# A nanobody on the helical face of LpoB

The nanobody studied here covers a largely helical, acid-rich surface of LpoB, a bacterial activator of a penicillin-binding protein, along with the edges of neighbouring loops.

Target sequence: MKKILTLTMLFALASCGGFQAERVSGDTSDEKSLEITDAWVTRDTENSVETVIQKMKQHKGFKNYLLKLGRRPKVFVAEFSNQTAEPYFPSDDISDEFLTQLSESGEYILIDASAREALLKEIQYQNDGMVSPAEAKKIGNAAGADIMIFGNVRMQPRSRSGKTLKEYTMNIRMTDISRGVEVMRTRTRVNKYSEKSKVGW

Starting nanobody: QVQLVESGGGLVQAEGSLRLSCLVSGDTFSGKALGWYRQAPGKQREFVARITTKGTLSYADSVRGRFTISKDNSKKTLYLQMGSLQPEDTAVYYCRLSDRGSYWGQGTQVTVSS

Predicted structure:
């Protein structure tokens, strides 16, 4: 009796204690109780984009570029490429967030949304979702941009003993359109962690 | 199921004001990223204003100083107060709620006559 209850409690605790990341559509104000440990959520988008933009702004190559330009750069932002194994990974939301935070800063002139959408269809991406300097120059000139920003998100999963670690890496690069050369590249990493995977039966 | 219903759109003269509302039903409202987007005829949707998951307010450069975003958690309603309206603000305005993905309203038409 006690051993059966203990085994049931251990199995139930193992299931509860390592609960798969659950999508909660209901509101809870306790971020700990809502922590979906291995899935990408909107806060990850907000934080990772904020981090990568801060790294961009502190990058010596970009700071030197801005000094030489002497004005607010006109920026074409390409869509971030989903290079994860997750086909529904929200790379469009990352692109939107990046545009939004650039707009919030007031330091950049963004290409008109309709013009951007038309030119996005013309970009010939490399296999890793990046844009060659020549392609960036072509599209950037058509947009009247000073710089093009582009990037990808990659993910490396790891699993052991019922734990899942997903290492997401957001990479960005920037091309000077007038010269057709890379101004900077940087990255940020987001680790998503789950203490337990579900096992059938 | 989350549903978003916008209201408060209409026809207004240039320099006029409107207040848009977005009622969220079928889910909780607190702690979500919330925003307003707009789409003019023949154009793509563009960002207008948002409240982040951290509660930070942000605005597109084109509306900063003219528009104010706010919310009422008890009424589960997101607002956009639009002032000093110009003809280029004419668009369908969409409400967005974001959690793991995005939910969108049906949109409300705003028309600013010159």
């Amino acid at each position: 009796m006690k051993k059966i209850l203990t085994l049931t409690m251990l199995f139930a605790l193992a299931s509860c204690g390592g609960f798969q990341a659950e999508r909660v559509s209901g509101d809870t104000s306790d971020e700990k109780s809502l922590e979906i440990t291995d899935a990408w959520v909107t806060r990850d988008t907000e934080n990772s984009v904020e981090t990568v933009i801060q790294k961009m702004k502190q990058h010596k190559g970009f700071k030197n570029y801005l000094l030489k330009l002497g004005r607010r750069p006109k920026v074409f932002v390409a869509e971030f490429s989903n290079q994860t194994a997750e086909p529904y990974f929200p790379s469009d939301d990352i692109s939107d967030e990046f545009l939004t935070q650039l707009s919030e800063s007031g330091e950049y002139i963004l290409i008109d949304a309709s013009a951007r959408e038309a030119l996005l269809k013309e970009i010939q991406y490399q296999n890793d979702g990046m844009v060659s300097p020549a392609e960036a120059k072509k599209i950037g000139n058509a947009a009247g941009a000073d710089i093009m920003i582009f990037g990808n998100v990659r993910m490396q999963p790891r699993s052991r003993s019922g734990k899942t670690l997903k290492e997401y890496t957001m990479n960005i690069r920037m091309t000077d359109i007038s010269r057709g050369v890379e101004v900077m590249r940087t990255r940020t990493r987001v680790n998503k962690y789950s203490e337990k995977s579900k096992v059938g039966w | 199921q989350v549903q978003l219903v916008e209201s408060g759109g209409g026809l207004v003269q240039a320099e006029g004001s409107l207040r848009l509302s977005c009622l969220v039903s079928g889910d909780t409202f607190s702690g979500k990223a919330l925003g307003w987007y707009r789409q003019a005829p023949g154009k793509q949707r563009e960002f207008v204003a948002r409240i982040t998951t951290k509660g930070t307010l942000s605005y597109a450069d084109s509306v900063r100083g003219r528009f104010t975003i706010s919310k009422d958690n008890s009424k589960k309603t997101l607002y956009l107060q639009m002032g000093s309206l110009q003809p280029e603000d004419t668009a369908v305005y969409y409400c967005r709620l974001s959690d793991r993905g995005s939910y969108w309203g049906q949109g409300t038409q705003v028309t600013v006559s010159s």

Every structure and every change in binding described here is a computer's prediction, and none has been observed. Residues are numbered sequentially along each chain, without an antibody scheme. Each trial makes one change to the nanobody, starting from the best design so far.

## CDR2 beside Glu104

What happens when p.Ser58Gly removes a side chain from CDR2? The modelled interface improves greatly. Serine hydrogen-bonds to and rests against the target's Glu104, which glycine hardly reaches. However, the binder's Phe47 now meets Glu104, and its Gln44 meets the target's Ala113, so the vacated space may allow a closer fit. Gly58 is carried forward.

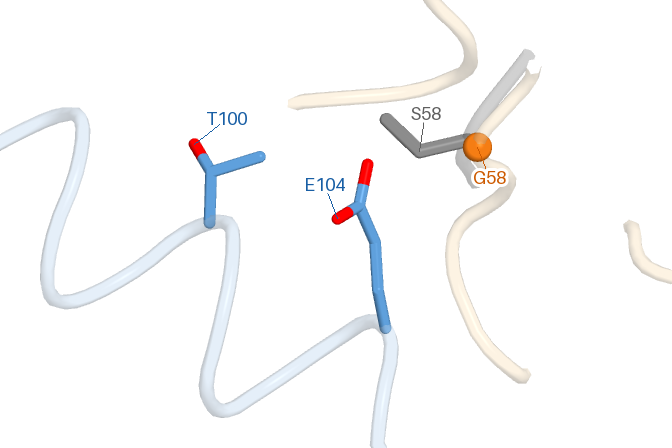
The p.Ser58Gly change near the target's Thr100 and Glu104, with the old side chain gray, the new one orange and target residues blue. Each close-up shows one of several predicted models, with close polar atoms joined by dashes; the description keeps to bonds found in a majority of the models.

Is there room for the aromatic ring of p.Thr52Tyr? The variant is far inferior by the score. Threonine lies against the target's Glu46, whereas tyrosine reaches Glu50 and Gln101 and hydrogen-bonds to Glu104. These new contacts come with a shifted pose, in which the binder's Gln44 loses the target's Ala113 and Ser114.

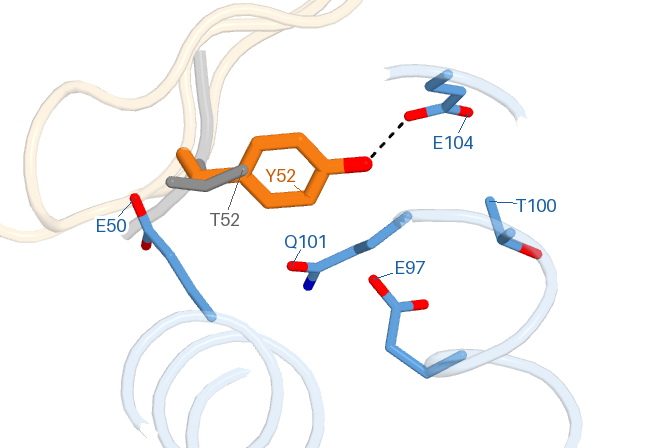
The p.Thr52Tyr change with the target's Glu50, Gln101 and Glu104, the old binder laid onto the new pose.

## The Thr42 patch and the central glutamates

How does CDR3 respond to p.Arg100Gly? The modelled interface deteriorates. Arginine's long side chain packs against the target's Val41. Glycine gives that up and makes a backbone hydrogen bond to the target's Thr42, while the binder's Asp99 loses its backbone-to-backbone bond with that residue.

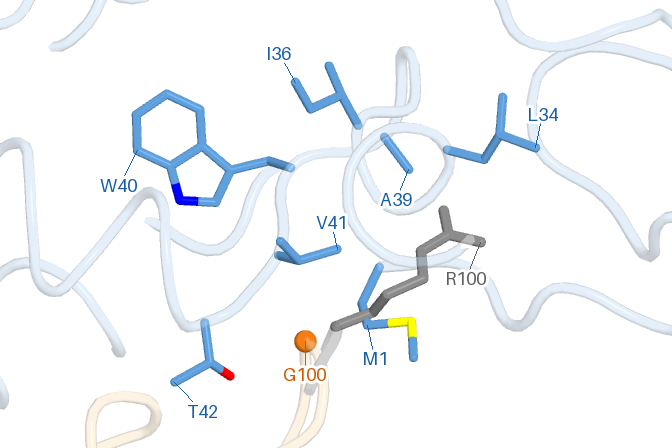
The p.Arg100Gly change near the target's Val41 and Thr42.

Can a neutral polar residue, through p.Arg50Gln, serve in CDR2? The score falls steeply. Arginine forms salt bridges with the target's Glu97 and Glu104 and leans on Thr100. Glutamine, shorter and uncharged, cannot form such bridges, which may be why no reliable pose emerges.

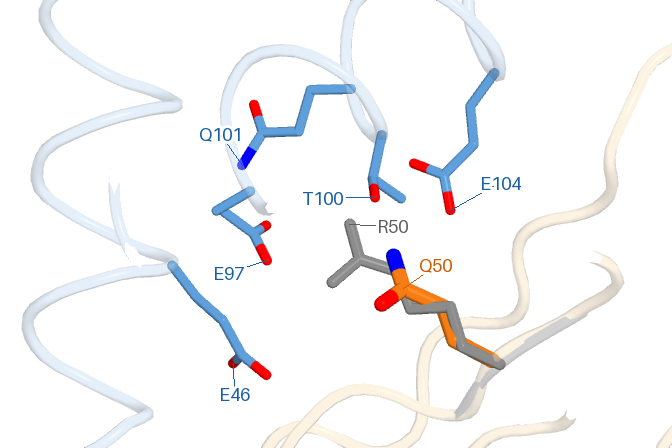
The p.Arg50Gln variant laid onto the earlier pose, with the target's Glu97, Thr100 and Glu104.

What of p.Asp99Tyr, in CDR3? The modelled interface deteriorates badly, and the binder cannot be placed with confidence. Aspartate's hydrogen bonds to the target's Thr42 involve backbone atoms, which tyrosine also has. Perhaps the ring disturbs the loop shape that lines them up.

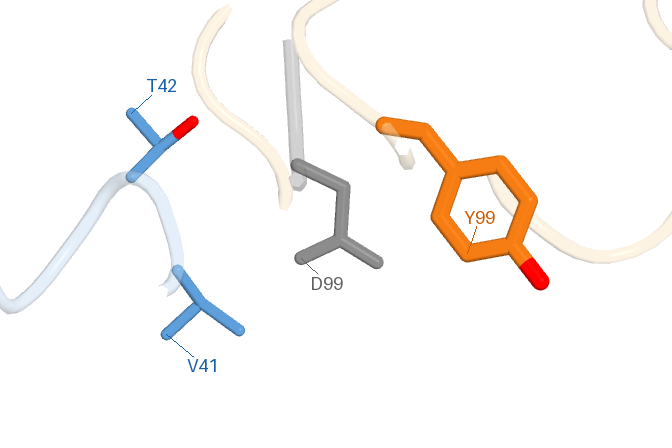
The p.Asp99Tyr variant laid onto the earlier pose, with the target's Val41 and Thr42.

And next door, with p.Ser98Asp? This design is much inferior by the score. Serine only grazes the target's Thr42, yet with aspartate the pose becomes uncertain. So faint a contact explains little, though added size or negative charge could be responsible.

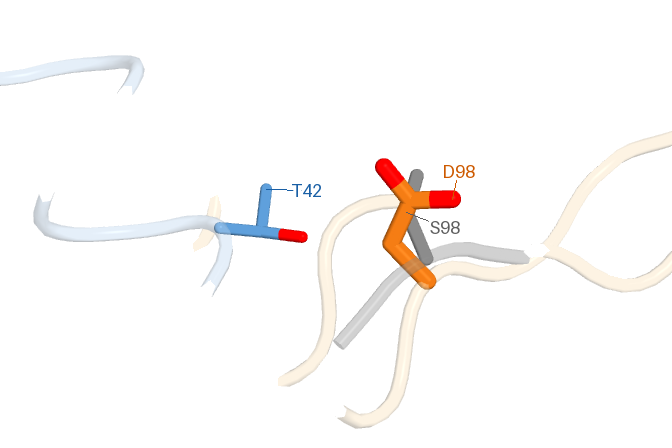
The p.Ser98Asp variant laid onto the earlier pose, with the target's Thr42.

Does it matter when p.Thr53Val swaps a CDR2 hydroxyl for a methyl group? The modelled interface deteriorates sharply, leaving no dependable pose. Threonine nestles against the target's Thr42, Arg43 and Glu46, hydrogen-bonding to the latter two through both side chain and backbone. Valine has nearly the same shape, so the missing hydroxyl is the likely cause.

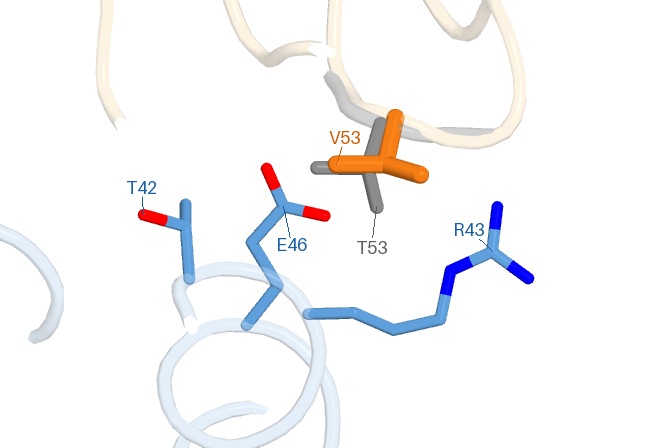
The p.Thr53Val variant laid onto the earlier pose, with the target's Thr42, Arg43 and Glu46.

How does an uncharged ring, p.Ser98Phe, fare in CDR3? It is far inferior by the score. Like serine, phenylalanine only brushes the target's Thr42, but the pose moves. The binder's Thr53 stops packing against the target's Arg43, and its Asp99 loses the backbone pairing with Thr42. Together with the aspartate trial, this suggests that position 98 needs to be small.

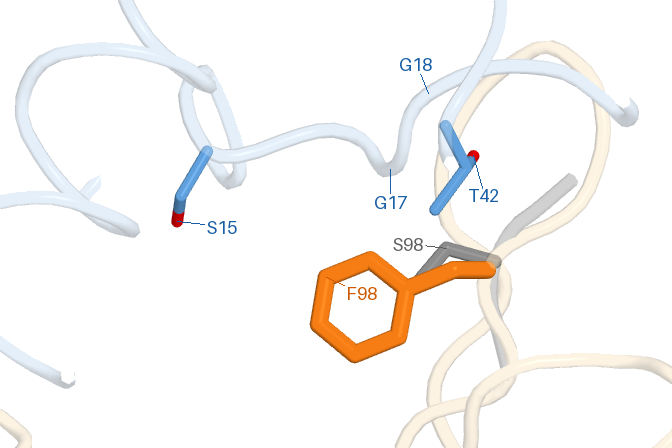
The p.Ser98Phe change near the target's Thr42, the old binder laid onto the new pose.

What does the aliphatic side chain of p.Thr52Leu bring? A large deterioration of the modelled interface. Leucine sits against the target's Glu46 just as threonine does, so the contacts do not explain the loss. Both replacements tried here are bigger than threonine and lack its β-branching, which might matter to the loop.

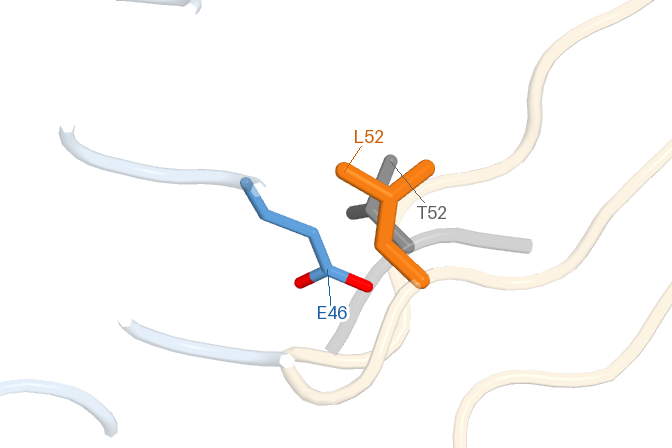
The p.Thr52Leu change beside the target's Glu46.

## Asp93 and the length of CDR2

What follows from lengthening a polar CDR3 side chain with p.Ser102Asn? The modelled interface improves. Serine scarcely reaches the target's Asp93, while asparagine, whose amide is a good donor, hydrogen-bonds to it. The gain comes even though the binder's Arg96 loses its salt bridge to the same aspartate. Asn102 joins Gly58 in the best design so far.

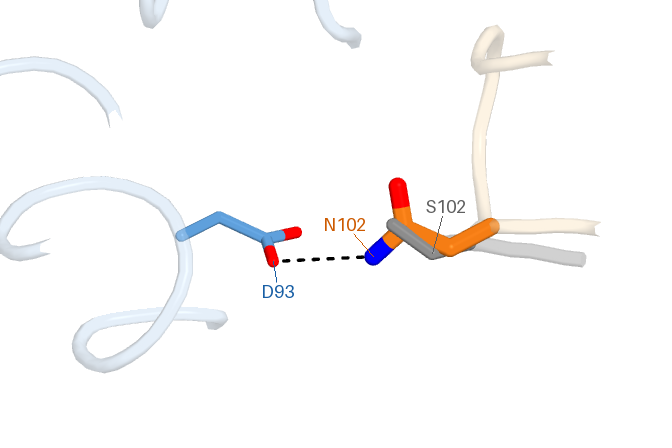
The p.Ser102Asn change beside the target's Asp93.

Can p.Lys54Trp put a broad ring in place of a CDR2 charge? By the score, the result is far inferior, and its pose is unresolved. Lysine hydrogen-bonds to the target's Asn47 and forms a salt bridge with Glu50. Tryptophan lacks the charged amino group suited to those partners.

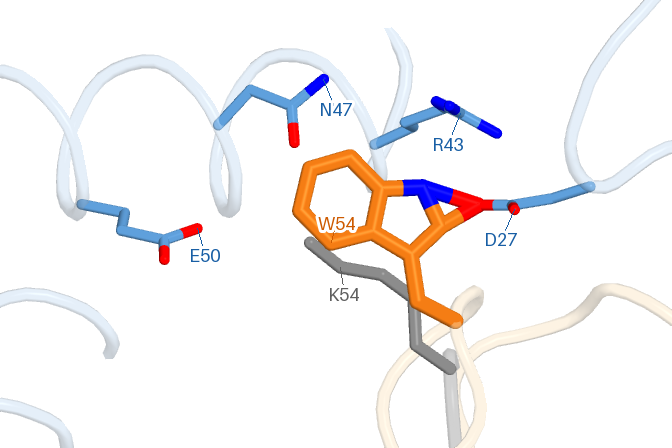
The p.Lys54Trp change with the target's Arg43, Asn47 and Glu50.

What if p.Gly58Tyr fills the space beside the target's Glu104? The modelled interface deteriorates greatly. Where glycine hardly touches, tyrosine presses on the target's Thr100 and Glu104, and the pose shifts. New bonds form from the binder's Arg64 to Glu104, Arg96 to Asp93 and Ser98 to Thr42. But the binder's Arg50 and Phe47 both lose Glu104, and its Gln44 loses Ala113. Glycine outranks serine and tyrosine alike, suggesting that this spot is best left open.

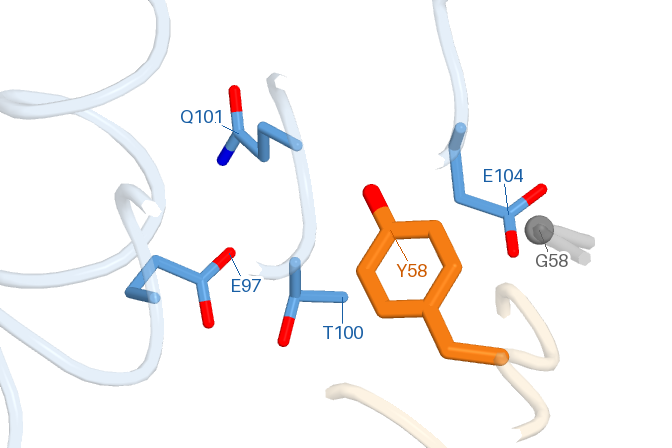
The p.Gly58Tyr change near the target's Thr100 and Glu104.

Does p.Tyr59Asn, at the edge of the interface, make a difference? The new design is superior by the score. Both residues only skim the target's Ser103 and Glu104, but the binder's Asp61 gains backbone hydrogen bonding with Ser103. The benefit seems indirect, perhaps through a settling of the adjoining backbone. Asn59 is kept.

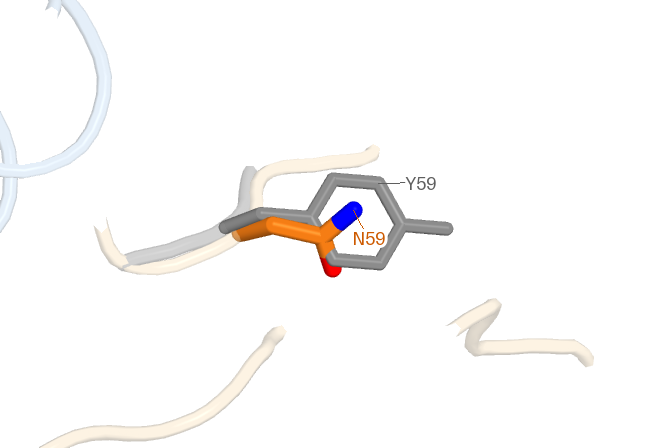
The p.Tyr59Asn change, the old binder laid onto the new pose, with no target residue near enough to draw.

## CDR3 and the polar side chains of CDR2

How does CDR3 take an added side chain in p.Gly101Asn? The modelled interface deteriorates severely, and no trustworthy pose is found. The glycine has no lasting contact with the target, so lost contacts cannot be the explanation. It may permit a backbone turn that asparagine makes less easily.

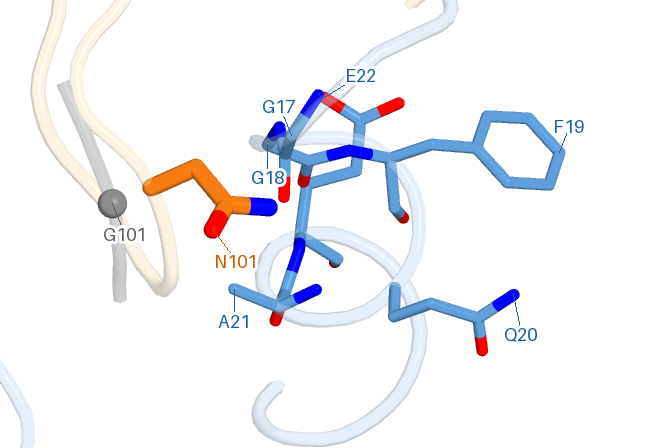
The p.Gly101Asn variant laid onto the earlier pose, with the target's stretch from Gly17 to Glu22.

Could hydrophobic packing, by way of p.Arg50Leu, stand in for charge? The variant proves far inferior by the score, with its placement in doubt. Leucine might rest on the target's Thr100 as arginine does, but it cannot pair with Glu97 or Glu104. Since glutamine fares similarly, a long, positive side chain appears to be what counts.

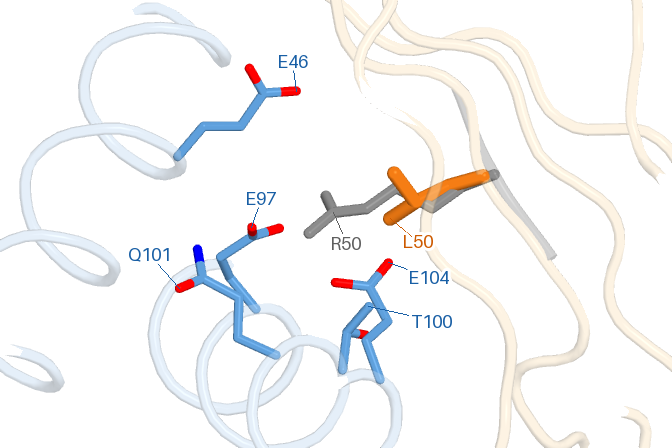
The p.Arg50Leu variant laid onto the earlier pose, with the target's Glu97, Thr100 and Glu104.

And the same substitute for lysine, p.Lys54Leu? The modelled interface deteriorates steeply, without a convincing pose. Leucine can make neither lysine's hydrogen bond to the target's Asn47 nor its salt bridge to Glu50. It is much smaller than tryptophan, so lost charge and hydrogen bonding explain the two results better than bulk does.

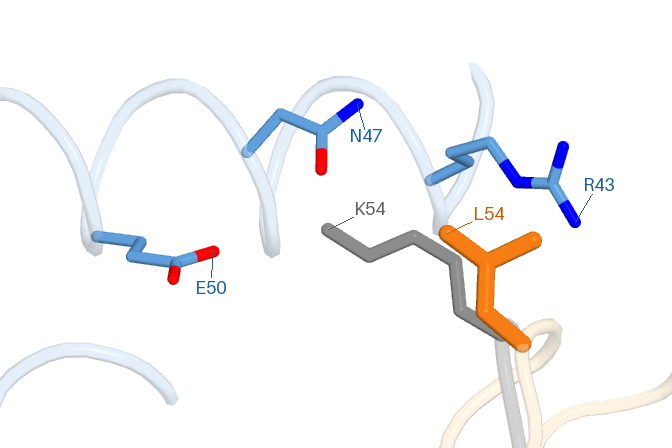
The p.Lys54Leu variant laid onto the earlier pose, with the target's Arg43, Asn47 and Glu50.

What happens when p.Asn59Asp turns an amide into an acid? The design is inferior by the score. Asparagine skims the target's Ser103 and Glu104, aspartate only Glu104, and the binder's Asp61 loses its backbone bonding to Ser103. Repulsion from Glu104 is a plausible cause.

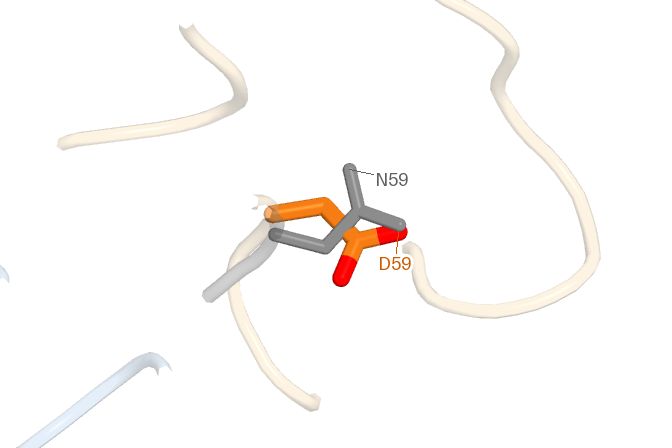
The p.Asn59Asp change, with no target residue near enough to draw.

What does that same exchange do in CDR3, as p.Asn102Asp? The modelled interface deteriorates greatly, and the pose is no longer credible. Asparagine donates a hydrogen bond to the target's Asp93. Aspartate would normally be unable to, and probably repels it instead.

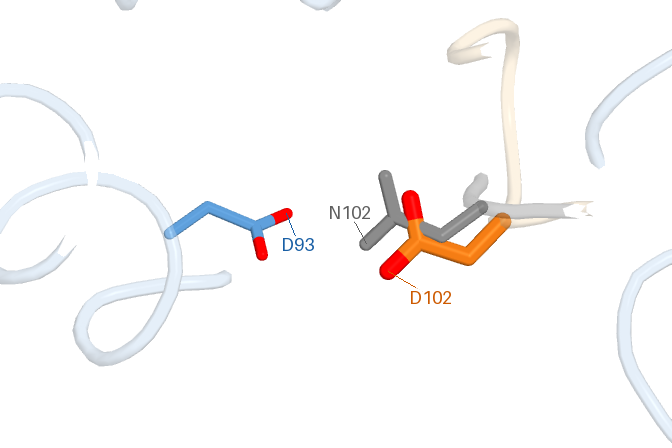
The p.Asn102Asp variant laid onto the earlier pose, with the target's Asp93.

## What LpoB asks of a binder

The best design overall carries p.Ser58Gly, p.Tyr59Asn and p.Ser102Asn. It is far superior to the start by the score, and its interface is predicted with confidence.

Final nanobody: QVQLVESGGGLVQAEGSLRLSCLVSGDTFSGKALGWYRQAPGKQREFVARITTKGTLGNADSVRGRFTISKDNSKKTLYLQMGSLQPEDTAVYYCRLSDRGNYWGQGTQVTVSS

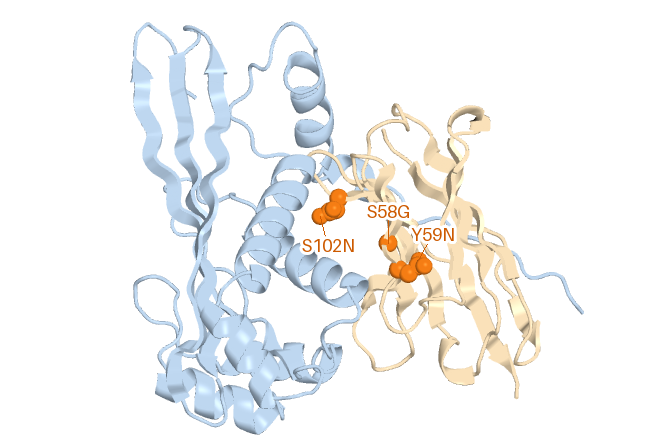
The final complex, with the target pale blue, the binder pale orange and side chains that differ from the start as orange spheres.

The predictions favor a binder that meets this acidic face with positive charges and hydrogen-bond donors. In CDR2, that means Arg50 for the target's Glu97 and Glu104, Lys54 for Asn47 and Glu50, and the hydroxyl of Thr53 for Arg43 and Glu46. In CDR3, Asn102 offers a neutral donor to the target's Asp93, Asp99 pairs its backbone with Thr42, and Arg100 covers Val41. The framework's Gln44, Phe47, Asp61 and Arg64 also make contact, though no trial alters them.

Around these, the predictions favor compact residues in the binder: glycine at 58 and 101, threonine at 52, serine at 98 and asparagine at 59. They weigh against rings at 52, 54, 58, 98 and 99, against aspartate at 59, 98 and 102, and against giving up the charge at 50 or 54 or the hydroxyl at 53.